# A helical minibinder on the sheet of an NTF2 family protein

The binder covered a stretch of β-sheet and its adjoining loops on a nuclear transport factor 2 (NTF2) family protein from Pseudonocardiaceae, a surface mixing aliphatic side chains with histidines and threonines. Nothing was measured in a lab: every structure and every effect came from computation.

Target sequence (possibly one domain of the protein): MPTDIPAPVADYLKAKADDHVEAVLKNFADDAVVHDEGTNHVGASAIRDWAAERSLRSEHRSEISARYQLERTVVETHRIGAAAVVLVRVAGNFPGSPVDLHHHFTVSEDRITALTICP

Starting binder, 92 residues: NSPADLEGALSRIFDRLFQGDGAANNFRLLHAILDIAVAILREYRALPESERTPEAEERLMRKFRERARAAIEADPELSEEARRRMLRELDR

Mutations always refer to the binder. Each step was compared with the parent sequence, the best design up to that point.

## The strands and the Gly81 loop

Step 1 combined Asp15Val, Ala37Phe, Arg42Lys and Arg45Ile. Asp15 had hydrogen-bonded to the backbone of target Ala82 beside Gly81, Ala37 had grazed target Ile80, and the arginines had engaged target Glu76 and His78. Should these mutations be adopted, the prediction ran, the target would be held far more weakly. No reliable placement emerged, perhaps because several polar anchors changed at once.

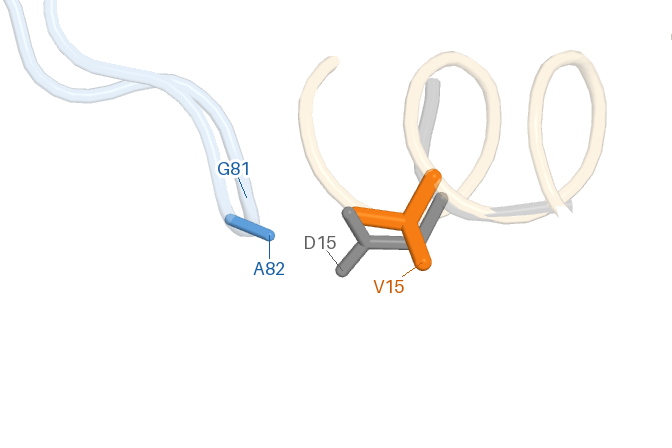
Asp15Val, overlaid on the earlier pose, near target Gly81 and Ala82, with the old side chain gray, the new one orange and target residues blue. Here and below, any dashes link polar atoms that lie close in one sampled model; the text counts only contacts that most of the models share.

Step 2 made Phe27Tyr, His31Asp, Leu34Val and Arg42Ser. Phe27 had rested on target His35, His31 on His104 and Cys118, and Leu34 among Ile80, Ala83, Val85 and His104, while Arg42 had paired with Glu76. So mutated, the binder was predicted to bind much less readily. Its position became uncertain, and smaller side chains may have left the interface underfilled. The starting design stayed.

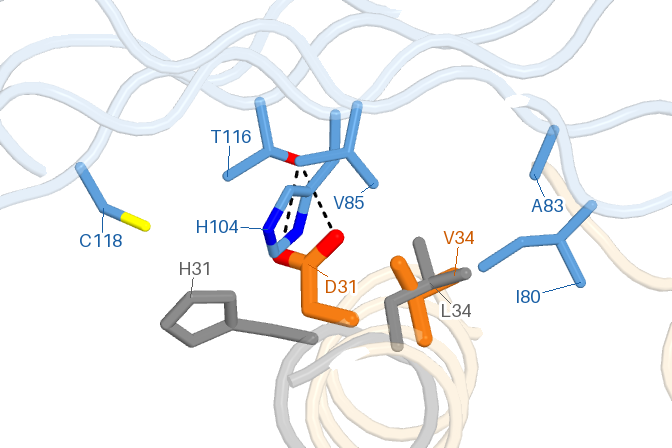
Leu34Val and His31Asp with target Ile80, Ala83, Val85, His104, Thr116 and Cys118.

Step 3 paired Glu7Gln, at a position without steady contact, with Asp35Ser, where the aspartate had hydrogen-bonded to target His104. The pair improved predicted binding and was carried forward. Gln7 bonded to the backbone of target Arg79, while Ser35 only brushed His104. The new bond, or shedding two negative charges, may have outweighed the lost one.

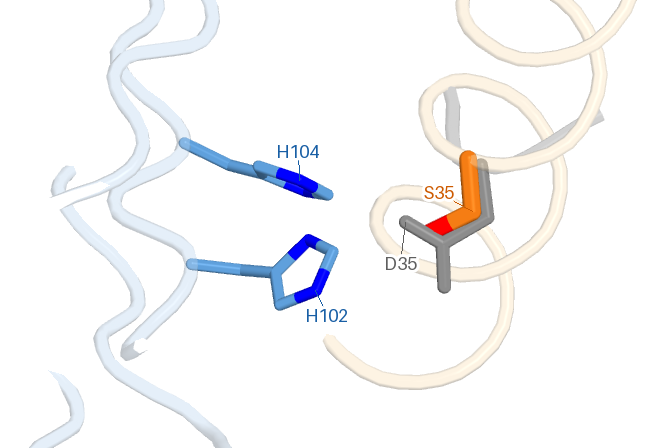
Asp35Ser beside target His102 and His104.

## Around target His104

Step 4 introduced Phe27Trp, His31Asn, Met61Leu and Glu81Ala. Phe27 had lain against target His35, and His31 had bonded to His104 while touching His102 and Cys118; the other two made no lasting contact. With these adopted, the target was expected to be held more tightly, and the variant became the parent sequence. Trp27 stayed on His35, and Asn31 hydrogen-bonded to both His104 and Thr116. An amide that can donate and accept plausibly suited this polar pair, though no mutation was isolated.

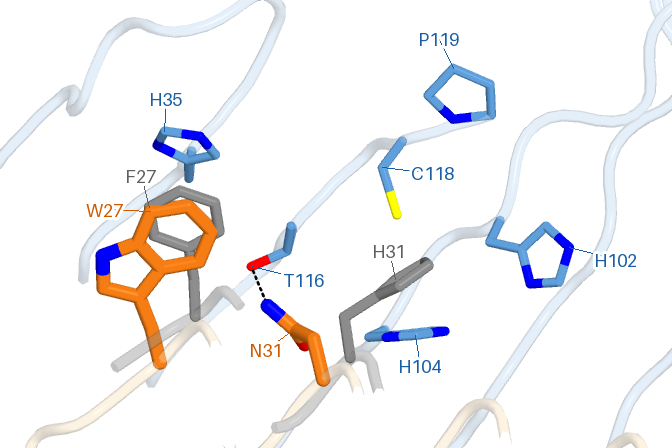
His31Asn and Phe27Trp with target His35, His102, His104, Thr116 and Cys118.

Step 5 tried Leu10Gln, Ser11Pro, Leu34Val and Arg42Lys. Leu10, Ser11 and Leu34 had all touched target Ile80, Ser11 had also bonded to the Gly81 backbone, and Arg42 had paired with Glu76. The modelled binder now bound far less readily. Lys42 kept the salt bridge, but Val34 retained only His104, and the bonds from Ser11 and Gln7 vanished. Proline probably disturbed the first helix while valine fell short of the hydrophobic patch.

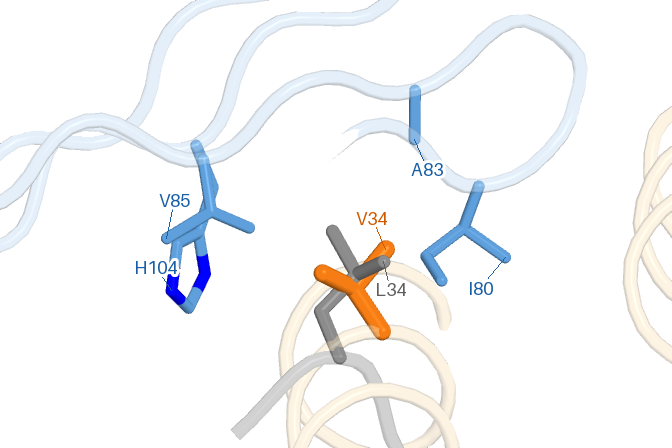
Leu34Val facing target Ile80, Ala83, Val85 and His104.

Step 6 joined Leu10Asn, at the fringe of target Ile80, with Asn31Asp, at the link to target His104 and Thr116. Together they sharply weakened predicted binding. The contacts were unchanged and did not explain it; burying a charge at 31 or making position 10 polar may have been costly.

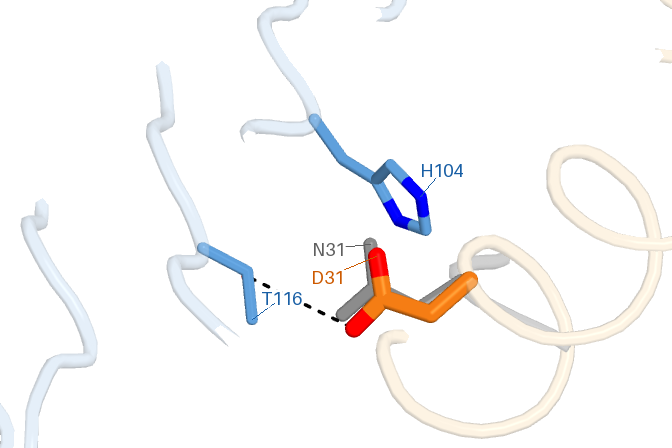
Asn31Asp beside target His104 and Thr116.

## The Glu76 and His78 edge

Step 7 brought Gln7Arg, Leu10Val, Leu30Arg and Arg42Leu. Gln7 had bonded to the backbone of target Arg79, Leu10 had skimmed Ile80, Leu30 had met Thr106, and Arg42 had paired with Glu76. Were the set adopted, the target would be held more tightly by prediction, so it became the parent sequence. Arg7 kept the backbone bond and added a salt bridge to target Asp4, while Val10 and Arg30 kept their predecessors' partners. Leu42 settled on target His78, Arg45 moved from His78 to Glu76, and binder Ala23 reached target Thr113. The gain may have come from adding a charge pair and nonpolar contact while keeping Glu76 partnered.

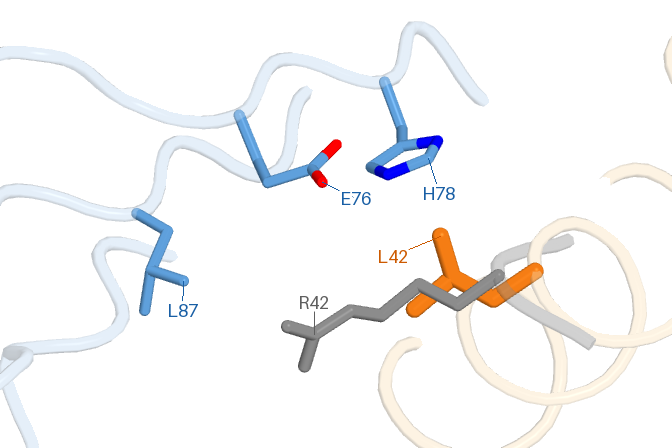
Arg42Leu with target Glu76, His78 and Leu87.

Step 8 comprised Ala24Glu, Ala37Lys, Leu42Gln and Arg45Lys, whose original residues had touched target Val33 (lightly), Ile80, His78 and Glu76, respectively. The binder was then predicted to bind much less readily, and the parent sequence stood. No dependable pose was found; a long, charged lysine beside Ile80 was one plausible cause.

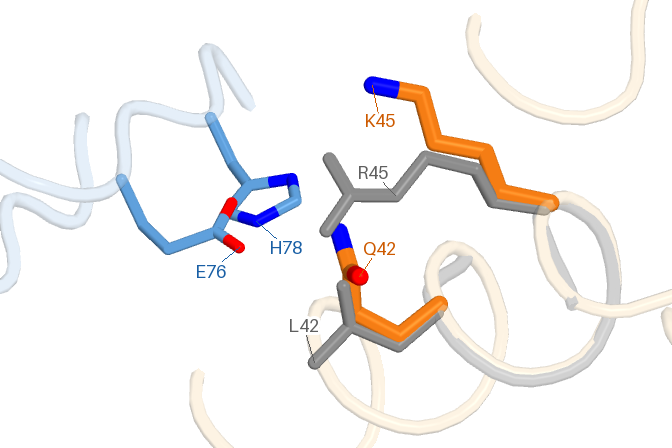
Leu42Gln and Arg45Lys, overlaid on the earlier pose, near target Glu76 and His78.

## The Ile80 patch and its borders

Step 9 made Phe14Gln, Asp15Asn, Ala24Val and Leu42Met. Phe14 had covered target Ile80 and Ala83, Asp15 had held the Gly81–Ala82 loop, Ala24 had grazed Val33, and Leu42 had rested on His78. The mutations greatly weakened computed binding. Asn15 preserved the loop contacts, but Gln14 lost Ala83, Met42 made only glancing contact, and Ala23, Val24 and Arg30 were out of touch with the target. Thinner nonpolar coverage was a likely contributor.

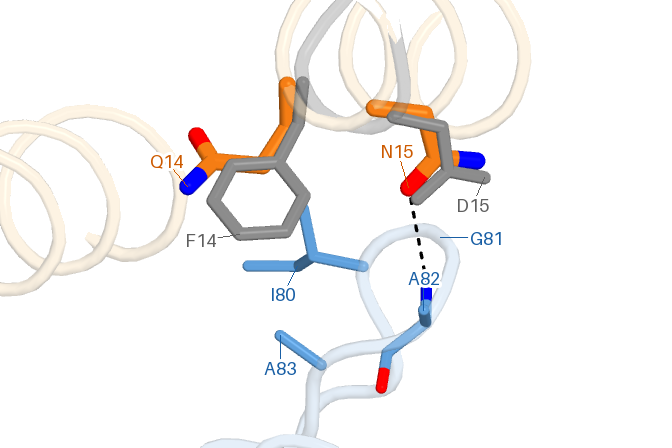
Asp15Asn and Phe14Gln with target Ile80, Gly81, Ala82 and Ala83.

Step 10 tested Arg7Asp, Ala23Asn, Ala37Leu and Leu41Ile. Arg7 had engaged target Asp4 and Arg79, Ala23 had touched Thr113, and Ala37 and Leu41 had flanked Ile80. Should these be adopted, a far weaker hold was expected. The binder could not be placed with confidence. Asp7 might have repelled target Asp4, and Leu37 might have crowded Ile80.

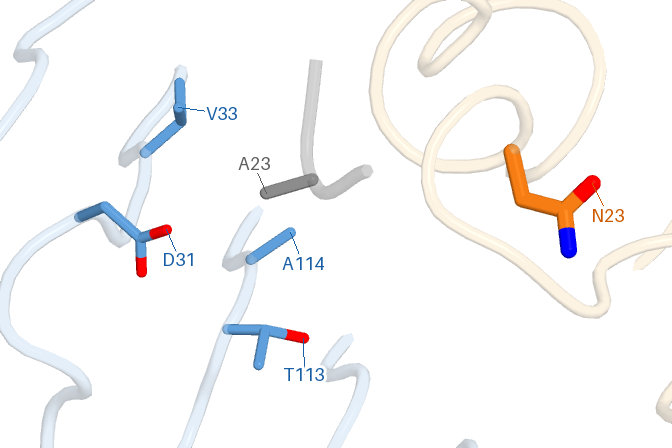
Ala23Asn, overlaid on the earlier pose, near target Asp31, Val33, Thr113 and Ala114.

Step 11 combined Ser11Asn, Asp15Thr, Ala23Asn and Leu34Val. Ser11 and Asp15 had gripped the target's Gly81 loop, Ala23 had met Thr113, and Leu34 had filled the patch around Ile80. This binder bound far less readily in the prediction. Asn11 kept its backbone bond but left Ile80, Thr15 and Asn23 disengaged, and Val34 lost Ala83 and His104. Arg45's salt bridge also broke, suggesting a widely loosened fit.

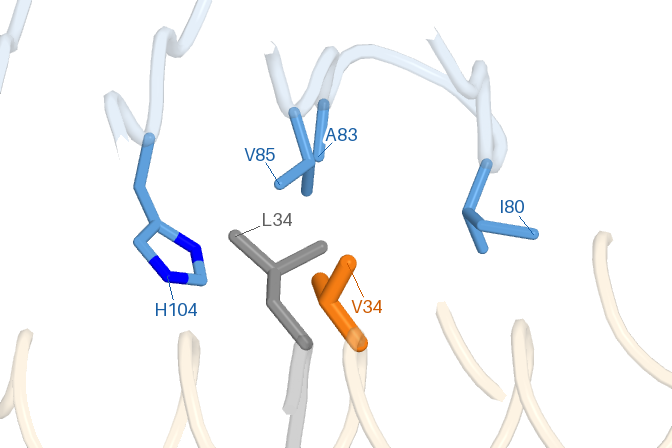
Leu34Val against target Ile80, Ala83, Val85 and His104.

Step 12 paired Leu34Ile, on that same patch, with Leu42Arg, over target His78. The pair markedly weakened predicted binding. Ile34 lost target Ile80 and Val85, and Arg42 took Glu76 from Arg45. Isoleucine branches closer to the backbone than leucine, so shape may have mattered, although the change at 42 could also have been responsible.

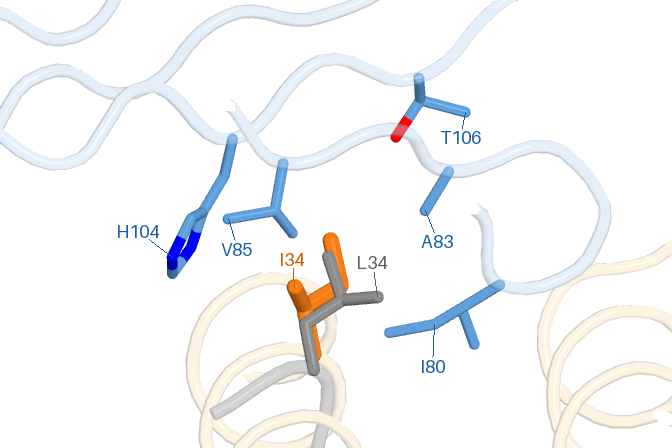
Leu34Ile with target Ile80, Ala83, Val85, His104 and Thr106.

## Across the sheet

Step 13 introduced Ser11Gln, Trp27His, Asn31Trp and Ser35Glu. Ser11 had touched target Ile80 and Gly81, Trp27 had lain on His35, Asn31 had linked His104 and Thr116, and Ser35 had brushed His104. If these were adopted, the computed hold would be much weaker. No trustworthy pose resulted, possibly because tryptophan was too bulky for the polar site at 31.

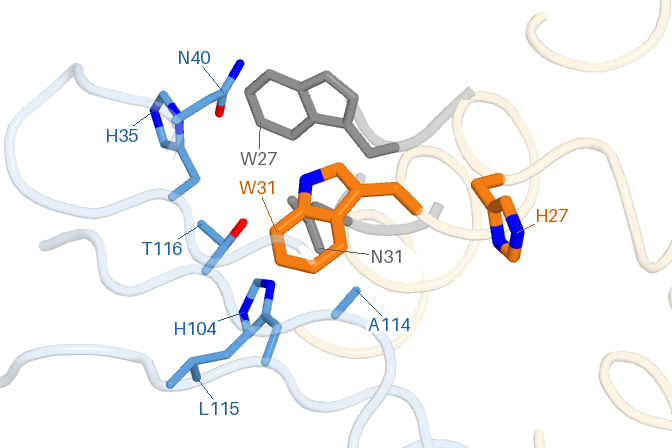
Asn31Trp and Trp27His near target His35, Asn40, His104 and Thr116.

Step 14 tried Arg7Met, Phe14Tyr, Ala23Tyr and Leu34Tyr. Arg7 had paired with target Asp4, Ala23 had met Thr113, and Phe14 and Leu34 had shared Ile80 and Ala83. The binder was now expected to bind far less readily. Its placement was unresolved; the tyrosines may have overfilled the interface or buried unpartnered hydroxyls.

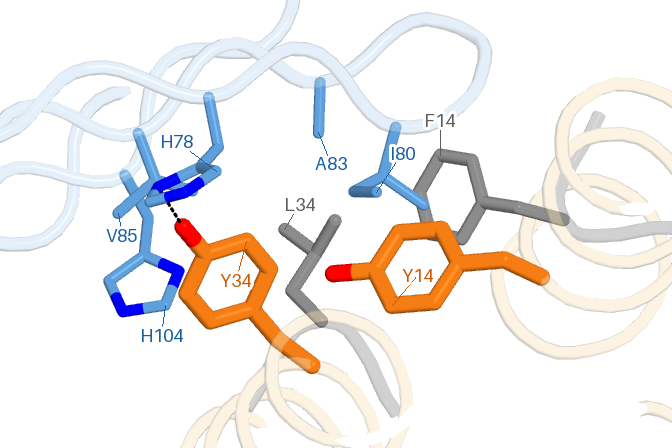
Leu34Tyr and Phe14Tyr near target His78, Ile80, Ala83, Val85 and His104.

Step 15 made Arg7Asp, Asp15Leu, Leu34His and Leu42Thr, replacing residues that had engaged target Asp4 and Arg79, the Gly81 loop, the Ile80 patch and His78, respectively. The set severely weakened modelled binding, and the pose shifted. His34 gained a hydrogen bond to target His104 but left Ile80, as did Ser11 and Phe14, and the other new residues made only faint contact. The first helix appeared to have lost its anchors.

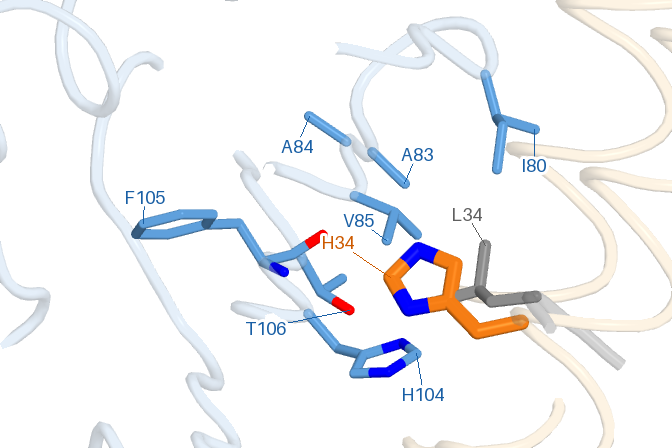
Leu34His with target Ile80, Ala83, Val85, His104 and Thr106.

## The polar rim

Step 16 joined Asp15Ile, at the bond to the backbone of target Ala82, with Leu42Met, on target His78. With both adopted, the target was predicted to be held far more weakly. Met42 stayed on His78 and Ile15 still touched Gly81, but the bonds to Ala82 and, from Arg7, to Arg79 disappeared. An exposed backbone probably needed a polar partner that isoleucine could not supply.

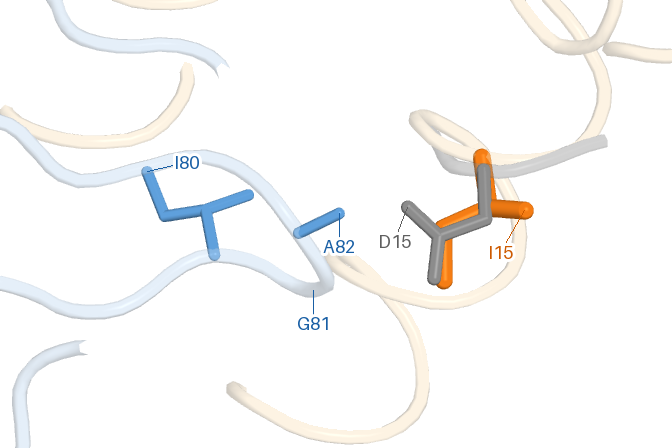
Asp15Ile beside target Ile80, Gly81 and Ala82.

Step 17 restored earlier residues through Arg7Gln and Leu42Arg, where Arg7 had paired with target Asp4 and Leu42 had covered His78. The computed binder bound much less readily. Gln7 kept the Arg79 backbone bond without the salt bridge, Arg42 displaced Arg45 from Glu76, and Ala23 left Thr113. Since Val10 and Arg30 remained, the gain in step 7 likely depended on Arg7, Leu42 or both.

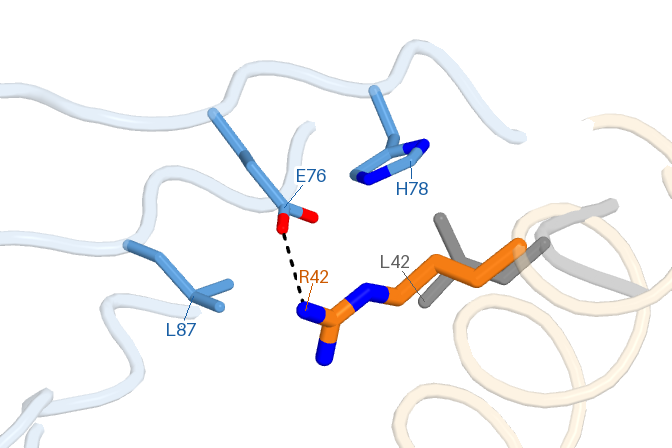
Leu42Arg with target Glu76, His78 and Leu87.

Step 18 paired Trp27Met, on target His35, with Arg45Ala, at the salt bridge to target Glu76. These mutations greatly weakened predicted binding. Met27 moved to target Val33 and Ala45 touched nothing steadily, so losing the aromatic contact, the charge pair or both may have been the cause.

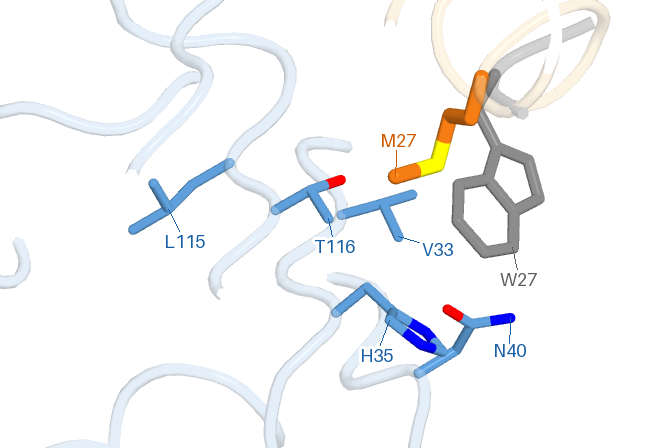
Trp27Met near target Val33, His35, Asn40 and Thr116.

## The whole interface

The best design came from step 7 and retained Phe27Trp, His31Asn, Asp35Ser, Met61Leu and Glu81Ala from earlier steps. It was predicted to bind far better than the start, with a confidently modelled interface.

Its sequence: NSPADLRGAVSRIFDRLFQGDGAANNWRLRNAILSIAVAILLEYRALPESERTPEAEERLLRKFRERARAAIEADPELSEAARRRMLRELDR

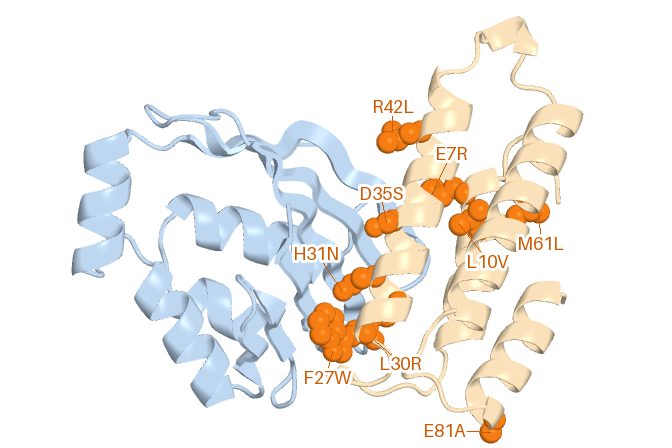
The final complex, with the target pale blue, the binder pale orange and side chains differing from the start as orange spheres.

The predictions favored a nonpolar center with polar anchors around it, though mutations always came in groups, so each preference was an inference. Binder Phe14, Leu34, a small Ala37, Val38 and Leu41 covered the patch formed by target Ile80, Ala83 and Val85. Every variant replacing Leu34 fared far worse.

Along the target's exposed backbone, the predictions favored hydrogen-bonding side chains: Arg7 for Arg79, with its charge also meeting Asp4, a small Ser11 for Gly81, and Asp15 for Ala82. Elsewhere they favored an aromatic residue at 27 against target His35, a neutral Asn31 between target His104 and Thr116, and Leu42 on target His78, with Arg45 pairing with Glu76.

The changes to avoid, on the same computed evidence, were acids at binder positions 7 and 31, proline at 11, nonpolar residues at 15, added bulk at 23 or 37, β-branched or aromatic residues at 34, and removal of the arginine at 45.